How does a small protein hold on to a patch of oily side chains that is ringed by lysines and partly laid out on loops? It has to cover the nonpolar surface while leaving charged groups and backbone amides with partners or with water. That is the problem at this site on the catalytic domain of a CTD-like phosphatase from Lymphocystivirus.

Target sequence: MLNIFLDLDETLVRSFRKSKLGIDYIQPGIYKKGTIPPHAKNKKHLAVIISQYVWSITDDYVVCHRPYSDVFLNAVNSRYNVGVWTAASAGYAVQIIKNLEFKKLGLFLYEKHCPKDLKKLKNLGYSMNNTYIIDDLEEVEELQPNNCLRIKPFKASSDQTEDYELLKILVKLINLEHQSKNNLTNSEAA

The starting design is a 64-residue minibinder that meets the site with its first strand, its first helix and the loop between them.

Starting sequence: MKKKIEFTFSFPLLNDDGDEEEVRRVASFFERALSSRYRRRYGDDVTVKSVEITGGSVSITFRR

Co-folded model of the target and the binder:
């Protein structure tokens, strides 16, 4: 069974401060594509771009969900041991985890556990033979070139509404799972 | 007709610096977030039964 660590920002979500939009209050919830964040006083064109995605809120942010994040999360949670490793604060990360509706959660790592070096988890029973991190940052890939699935950063720009990058990662994970069952070495970093 | 049900959300939490107050704070973040989710799904009468922090794991049990 693979152990998978997920980054949050620019991997699964893109967050914009409510203050940037001049928004004081939005009713909590998960909003489907086409819903413009209400009561934006500033940057109304950004509010329209956000509406092209499924989005939710945290205390301070309007959070765009990456296309296919729900399909991706359901698939990996059913197949693998899925944790989170984020450079963000614990309080923010928990709200993202809640809004993405994780059905179960493995090891939760946040800002105090950085840098994101998978070798630090060796004493917790995580083997480099079956442990991977999905992250958009080059420095995370450099820490473990053979155990990082680097993903194109999700900016929630107007051209990413049909972004398939999470589905590409899922295919790579299925291939790695197959290689692990056949005892093949994972010689490719991407 | 509502049945009496319990829900447990558990996850390992690394406390390598021994900061027990931070562990409780993280557990509180999850308790608040999951209370909102479970009340939305199962009704406003969902309450927290327990928060257990043992053996490097946090376990939050809710009940209705």
């Amino acid at each position: 069974m693979l152990n998978i660590f997920l980054d949050l920002d620019e991997t699964l979500v893109r967050s914009f401060r409510k203050s940037k939009l001049g928004i004081d209050y939005i009713q909590p919830g998960i909003y489907k594509k086409g819903t413009i964040p209400p009561h934006a006083k500033n940057k109304k064109h950004l509010a329209v771009i956000i509406s092209q995605y499924v989005w939710s809120i945290t205390d301070d942010y309007v959070v765009c969900h990456r296309p296919y994040s729900d399909v991706f999360l359901n698939a990996v949670n059913s197949r693998y041991n899925v944790g989170v490793w984020t450079a963000a604060s614990a309080g923010y990360a928990v709200q993202i985890i809640k809004n993405l509706e994780f059905k179960k959660l493995g090891l939760f790592l946040y800002e105090k556990h950085c840098p994101k070096d998978l070798k630090k988890l060796k004493n917790l029973g995580y083997s480099m033979n079956n442990t991977y991190i999905i992250d958009d940052l080059e420095e995370v890939e450099e820490l473990q070139p053979n155990n990082c699935l680097r993903i194109k950063p999700f900016k929630a720009s107007s051209d990413q509404t049909e972004d398939y990058e999470l589905l590409k990662i899922l295919v790579k994970l299925i291939n790695l799972e197959h290689q692990s069952k056949n005892n093949l070495t994972n010689s490719e970093a991407a | 007709m509502k049945k009496k049900i319990e829900f447990t959300f558990s996850f390992p939490l690394l406390n390598d610096d021994g900061d027990e107050e931070e562990v409780r704070r993280v557990a509180s973040f999850f308790e608040r977030a999951l209370s909102s989710r479970y009340r939305r799904r199962y009704g406003d009468d969902v309450t927290v039964k327990s928060v257990e922090i043992t053996g490097g794991s946090v376990s939050i049990t809710f009940r209705r």

Every structure and binding effect here is a computer prediction, with nothing measured. Each candidate makes one mutation in the parent sequence, meaning the best binder design so far.

## Candidate 1: E22L

E22, on the binder's helix, hydrogen-bonds to target Y110, forms a salt bridge with target K112 and rests against both. Is predicted binding preserved, improved, or reduced following E22L?

Result: Greatly reduced. No reliable bound arrangement emerges, and E22 stays. Leucine can supply neither the hydrogen bond nor the charge, which suggests that this spot needs a polar partner.

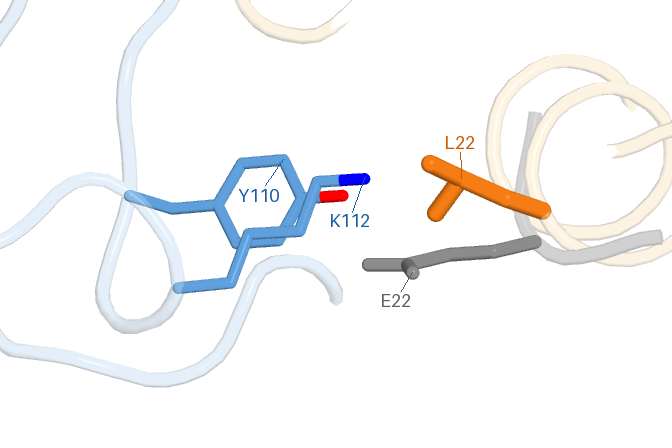
E22L laid onto the parent's pose near target Y110 and K112, with the old side chain gray, the new one orange and target residues blue. In every panel, a dashed line is a polar contact in that particular model; only those that persist from model to model count as bonds in the text.

## Candidate 2: R37Q

Farther along the helix, binder R37 hydrogen-bonds to the backbone of target F102. Is binding expected to be better after R37Q, or not?

Result: Not better; about unchanged. Glutamine gives up that bond and leans on target K98. The new contact may offset the loss, or the bond may be worth little. The parent sequence keeps R37.

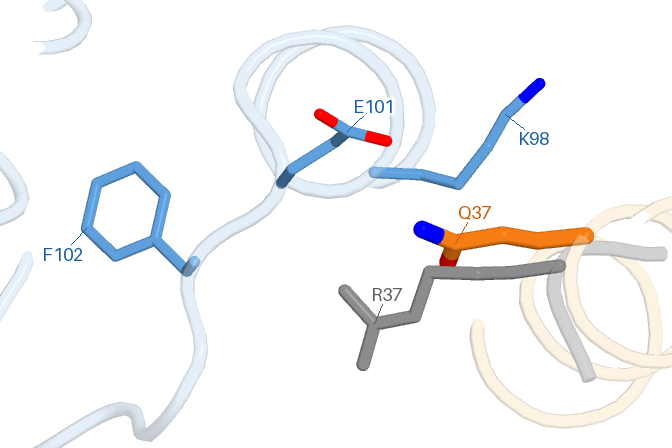
R37Q with target K98, E101 and F102.

## Candidate 3: F11Y

F11, on the binder's strand, lies against target L105 and F108. Does F11Y cost us anything in predicted binding?

Result: Yes, modelled binding is worse. The binder can no longer be placed with confidence, so F11 stays. The added hydroxyl probably pays for leaving water without finding a partner among these nonpolar side chains.

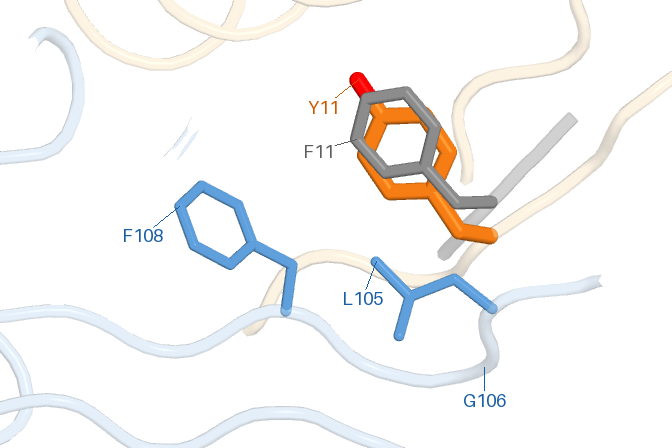
F11Y with target L105, G106 and F108.

## Candidate 4: F30W

From the binder's helix, F30 touches target V94, L105 and F108. Is modelled binding preserved, improved, or reduced following F30W?

Result: Improved. Tryptophan keeps those neighbors and also reaches target I97. Its larger ring system seems to fill the hydrophobic patch well enough to outweigh binder F9 and F11 losing touch with target L105. W30 enters the parent sequence.

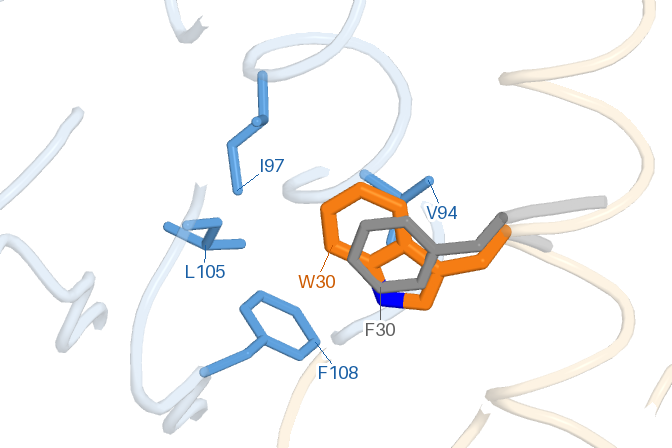
F30W with target V94, I97, L105 and F108.

## Candidate 5: R37K

The binder's helix still carries R37, with its hydrogen bond to the backbone of target F102. Is predicted binding better after R37K, or not?

Result: Better, yes. Lysine bonds to the backbone of target K98 instead, and binder F11 regains target L105. A positive group on a shorter chain may suit this stretch of backbone better than arginine or neutral glutamine, though glutamine was tried before W30 was present. K37 is carried forward.

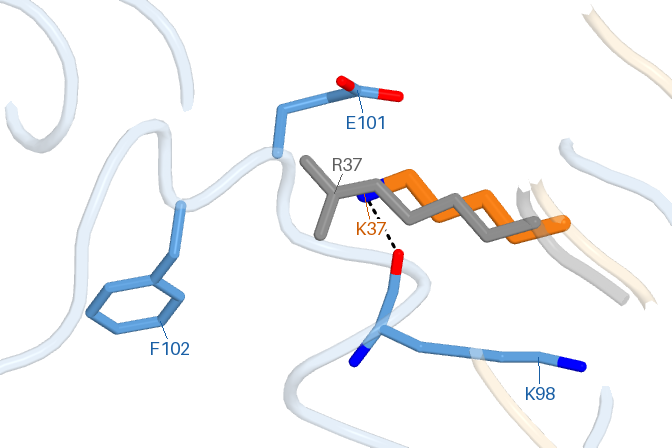
R37K with target K98, E101 and F102.

## Candidate 6: L13F

L13, in the binder's loop, only grazes target L107, F108 and Y110. Is L13F predicted to cost us any binding?

Result: No cost; computed binding holds about level. Phenylalanine just brushes target L107, while binder F9 recovers target L105. A larger side chain probably adds little where so little of it meets the target. The parent sequence keeps L13.

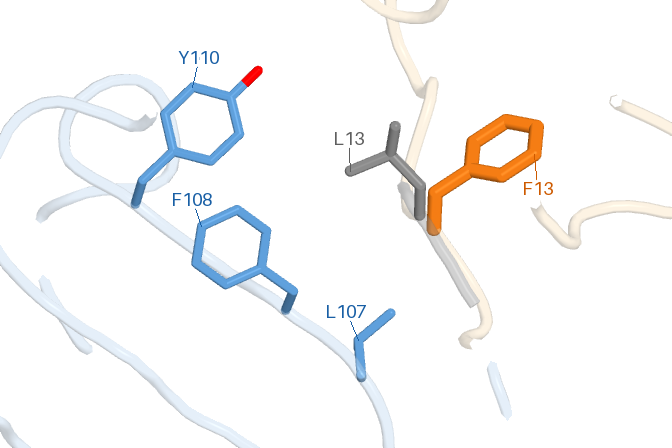
L13F with target L107, F108 and Y110.

## Candidate 7: W30Y

On the binder's helix, W30 sits among target V94, I97, L105 and F108. Is predicted binding preserved, improved, or reduced following W30Y?

Result: Sharply reduced. The model finds no dependable fit, and W30 stays. Since phenylalanine does sit here in the starting design, the likely trouble is tyrosine's hydroxyl pointing into nonpolar surroundings.

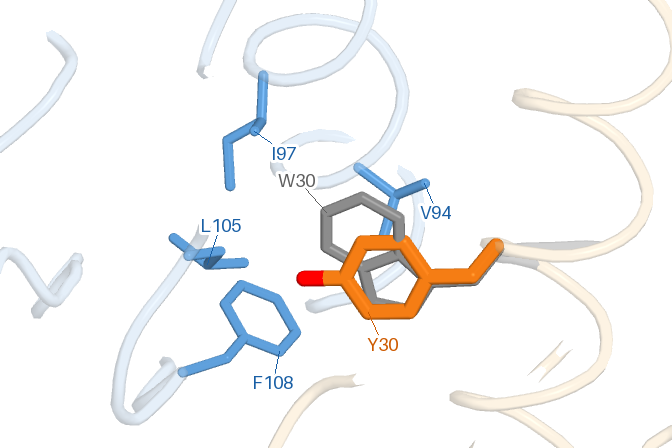
W30Y laid onto the parent's pose, with target V94, I97, L105 and F108.

## Candidate 8: W30Q

W30Q puts a flexible amide in place of the binder ring that covers target V94, I97, L105 and F108. Is modelled binding better afterward, or not?

Result: It is far worse in the model, with the binder's placement left uncertain. Glutamine can donate a hydrogen bond as tryptophan can, but it lacks the broad nonpolar face that this patch appears to need. The mutation is dropped.

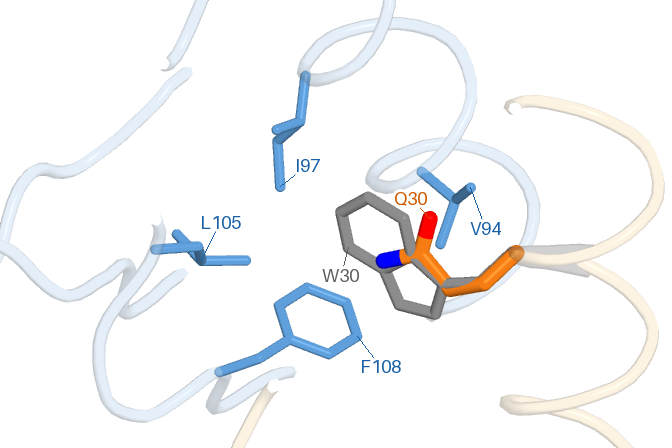
W30Q overlaid on the parent's pose, with target V94, I97, L105 and F108.

## Candidate 9: W30I

W30I offers the same target residues, V94, I97, L105 and F108, a branched aliphatic side chain from the binder's helix. Does it cost us anything in predicted binding?

Result: Yes, a great deal. No convincing complex forms in the model, so W30 stays. Hydrophobicity alone seems insufficient: isoleucine is shorter than phenylalanine or tryptophan and has no flat ring to lay against these residues.

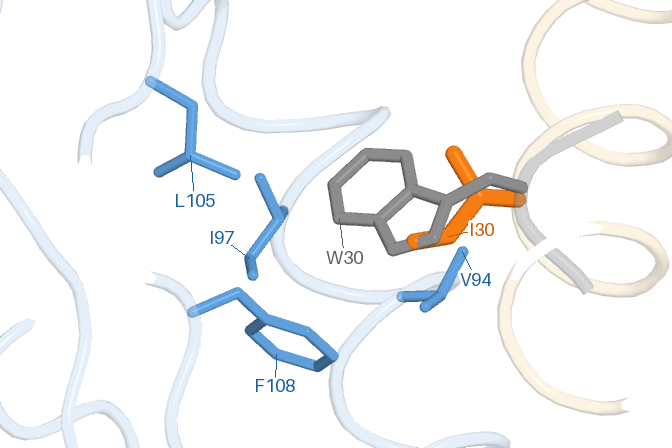
W30I set onto the parent's pose, with target V94, I97, L105 and F108.

## Candidate 10: F29L

F29, on the binder's helix, lies against A90, G91 and V94 of a target helix. Is computed binding preserved, improved, or reduced following F29L?

Result: Improved. Leucine keeps target A90 and G91 and lets go of V94, so the contacts alone do not explain the gain. A smaller side chain may settle more easily where alanine and glycine let the helices come close. L29 joins the parent sequence.

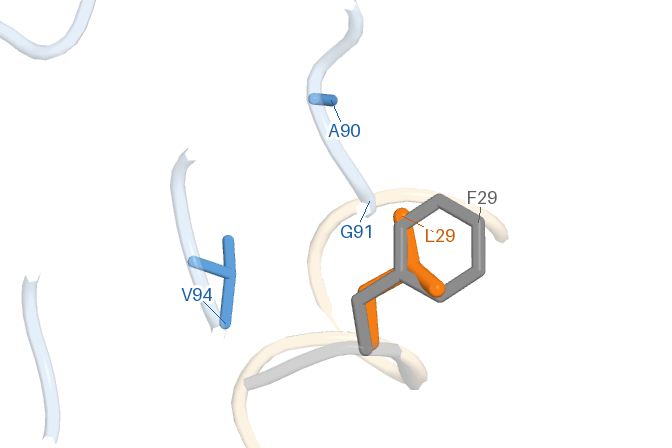
F29L with target A90, G91 and V94.

## Candidate 11: W30F

With K37 and L29 now in the binder, W30 still touches target V94, I97, L105 and F108. Is predicted binding better after W30F restores the starting residue, or not?

Result: No, it is predicted to be worse. Phenylalanine touches the same residues. Elsewhere, binder F9 gains target L105, binder L29 gains target V94, and binder P12 makes a backbone hydrogen bond with target F108. These additions do not account for the decline; tryptophan plausibly covers the patch more fully. W30 stays.

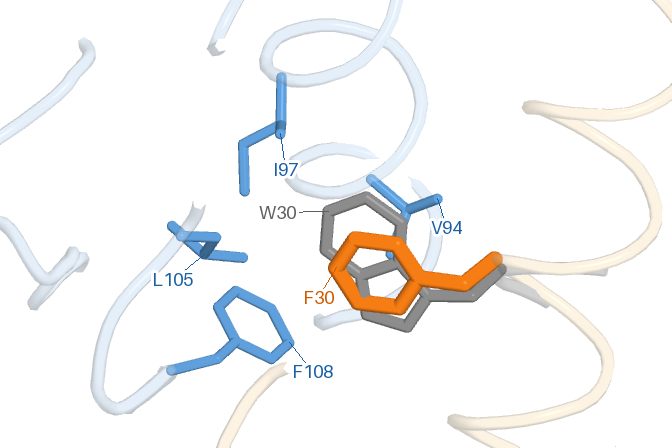
W30F with target V94, I97, L105 and F108.

## Candidate 12: A33W

A33, about a helical turn beyond binder W30, touches target K98. Does A33W cost us anything in modelled binding?

Result: Yes, the predicted loss is large. Tryptophan contacts target D59, V94, Q95 and K98, while binder F9 gains target L105 and binder F11 gains target F108. Despite the wider contact, the rigid ring may crowd this largely polar rim or screen its charges from water. A33 stays.

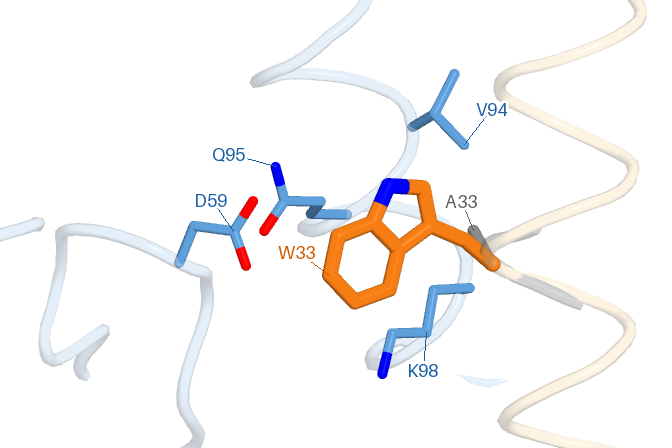
A33W with target D59, V94, Q95 and K98.

## Candidate 13: W30E

W30E places a carboxylate where the binder's helix meets target V94, I97, L105 and F108. Is binding expected to be preserved, improved, or reduced?

Result: Greatly reduced. The prediction yields no trustworthy placement. Glutamate removes the aromatic surface and would presumably bury a charge with nothing to balance it. The parent sequence keeps W30.

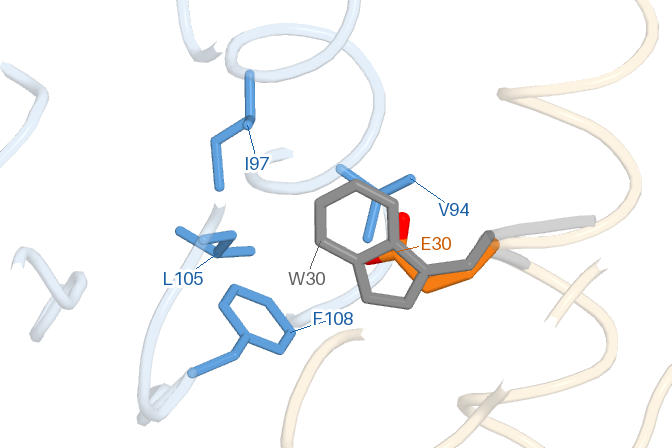
W30E laid onto the parent's pose, with target V94, I97, L105 and F108.

## Candidate 14: A33E

The methyl group of A33, on the binder's helix, rests on target K98. Is predicted binding better after A33E, or not?

Result: Not better; much the same. Glutamate forms a salt bridge with target K98, hydrogen-bonds to target Q95 and touches V94 and Q95, while binder F9 gains target L105. It also comes near the negative charge of target D59. Being flexible and polar, it probably fits where tryptophan does not, but repulsion and the cost of shedding water may cancel its gains. A33 stays.

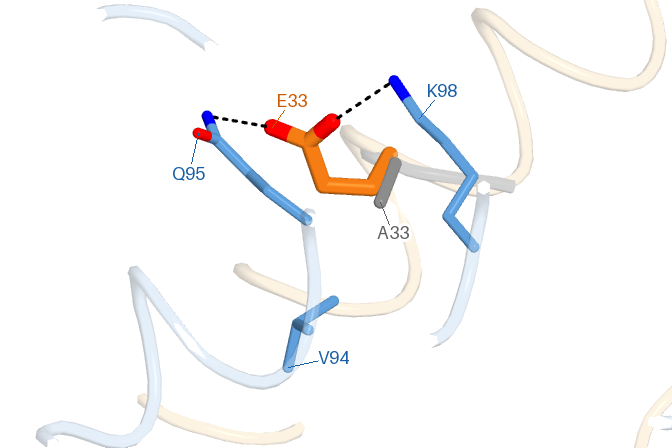
A33E with target V94, Q95 and K98.

## Candidate 15: D45N

D45 lies in a binder loop and makes no lasting contact with the target. Does D45N cost us anything in predicted binding?

Result: No cost; it holds about steady. Asparagine makes no lasting contact either, so the lost charge probably matters little to the interface. The parent sequence is unchanged.

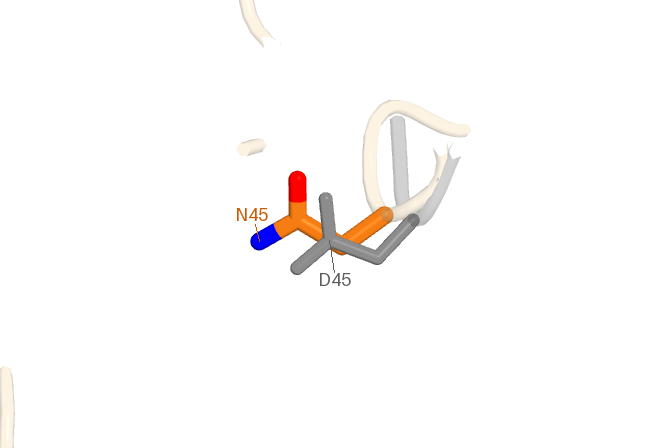
D45N, with no target residue near enough to be drawn.

## Candidate 16: P12R

P12, on the binder's strand, rests against target G106 and L107. Is modelled binding preserved, improved, or reduced following P12R?

Result: Improved. R12 still touches target L107, and its backbone hydrogen-bonds to the backbones of target G106 and F108. Binder F9 gains target K104 and L105, and binder L13 settles onto target F108. Proline lacks a backbone NH and restricts a strand's shape, so the gain may owe more to its removal than to arginine's charge, though no other replacement tests this. R12 is kept.

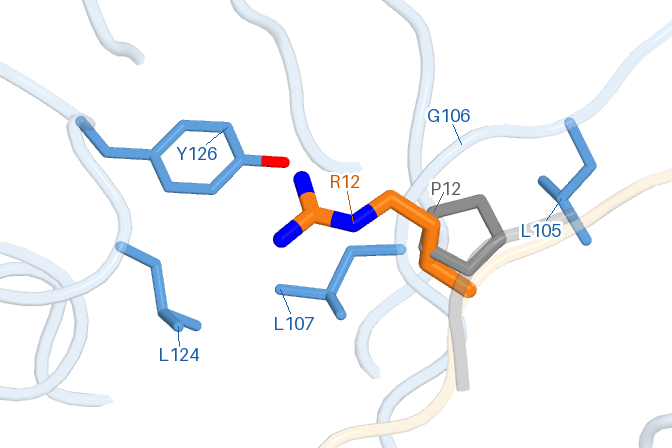
P12R with target L105, G106, L107, L124 and Y126.

## Which design comes out best?

Candidate 16, carrying P12R, F29L, W30 from F30W, and R37K, is predicted to bind far better than the starting design, and its interface is modelled with confidence.

Final sequence: MKKKIEFTFSFRLLNDDGDEEEVRRVASLWERALSSKYRRRYGDDVTVKSVEITGGSVSITFRR

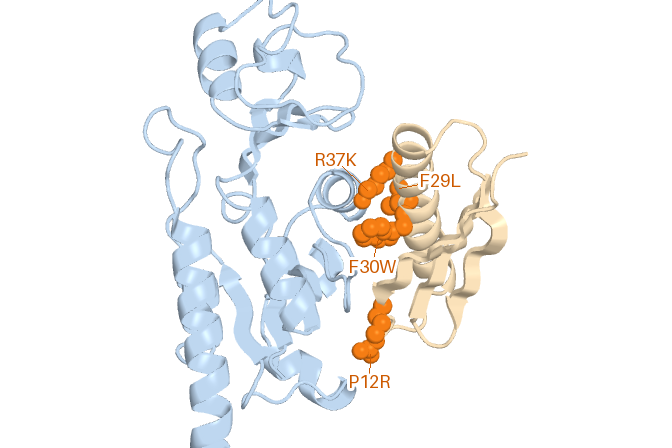
The whole final complex, with the target pale blue, the binder pale orange and the side chains that differ from the start as orange spheres.

## What does this target want from a binder?

The predictions favor a large aromatic side chain at binder position 30, against target V94, I97, L105 and F108, with tryptophan ahead of phenylalanine. Beside it they prefer leucine to phenylalanine at 29, facing target A90 and G91. On the binder's strand they favor phenylalanine over tyrosine at 11, and a residue at 12 whose backbone can pair with target G106 and F108.

Around that center, they favor glutamate at binder position 22, by target Y110 and K112, and lysine at 37, bonding to the backbone of target K98. Binder L14 lies against target L109, H113 and L124, and binder D17 forms a salt bridge with target K112, though neither is tested by mutation. Alanine suffices at binder position 33, and the changes tried at 13 and 45 make little predicted difference.

The predictions argue against a hydroxyl, amide, acid or short branched chain at binder position 30, against leucine at 22, and against a bulky ring at 33. Overall they favor close nonpolar cover at the center, backbone pairing along the strand, and small or flexible polar side chains at the charged rim.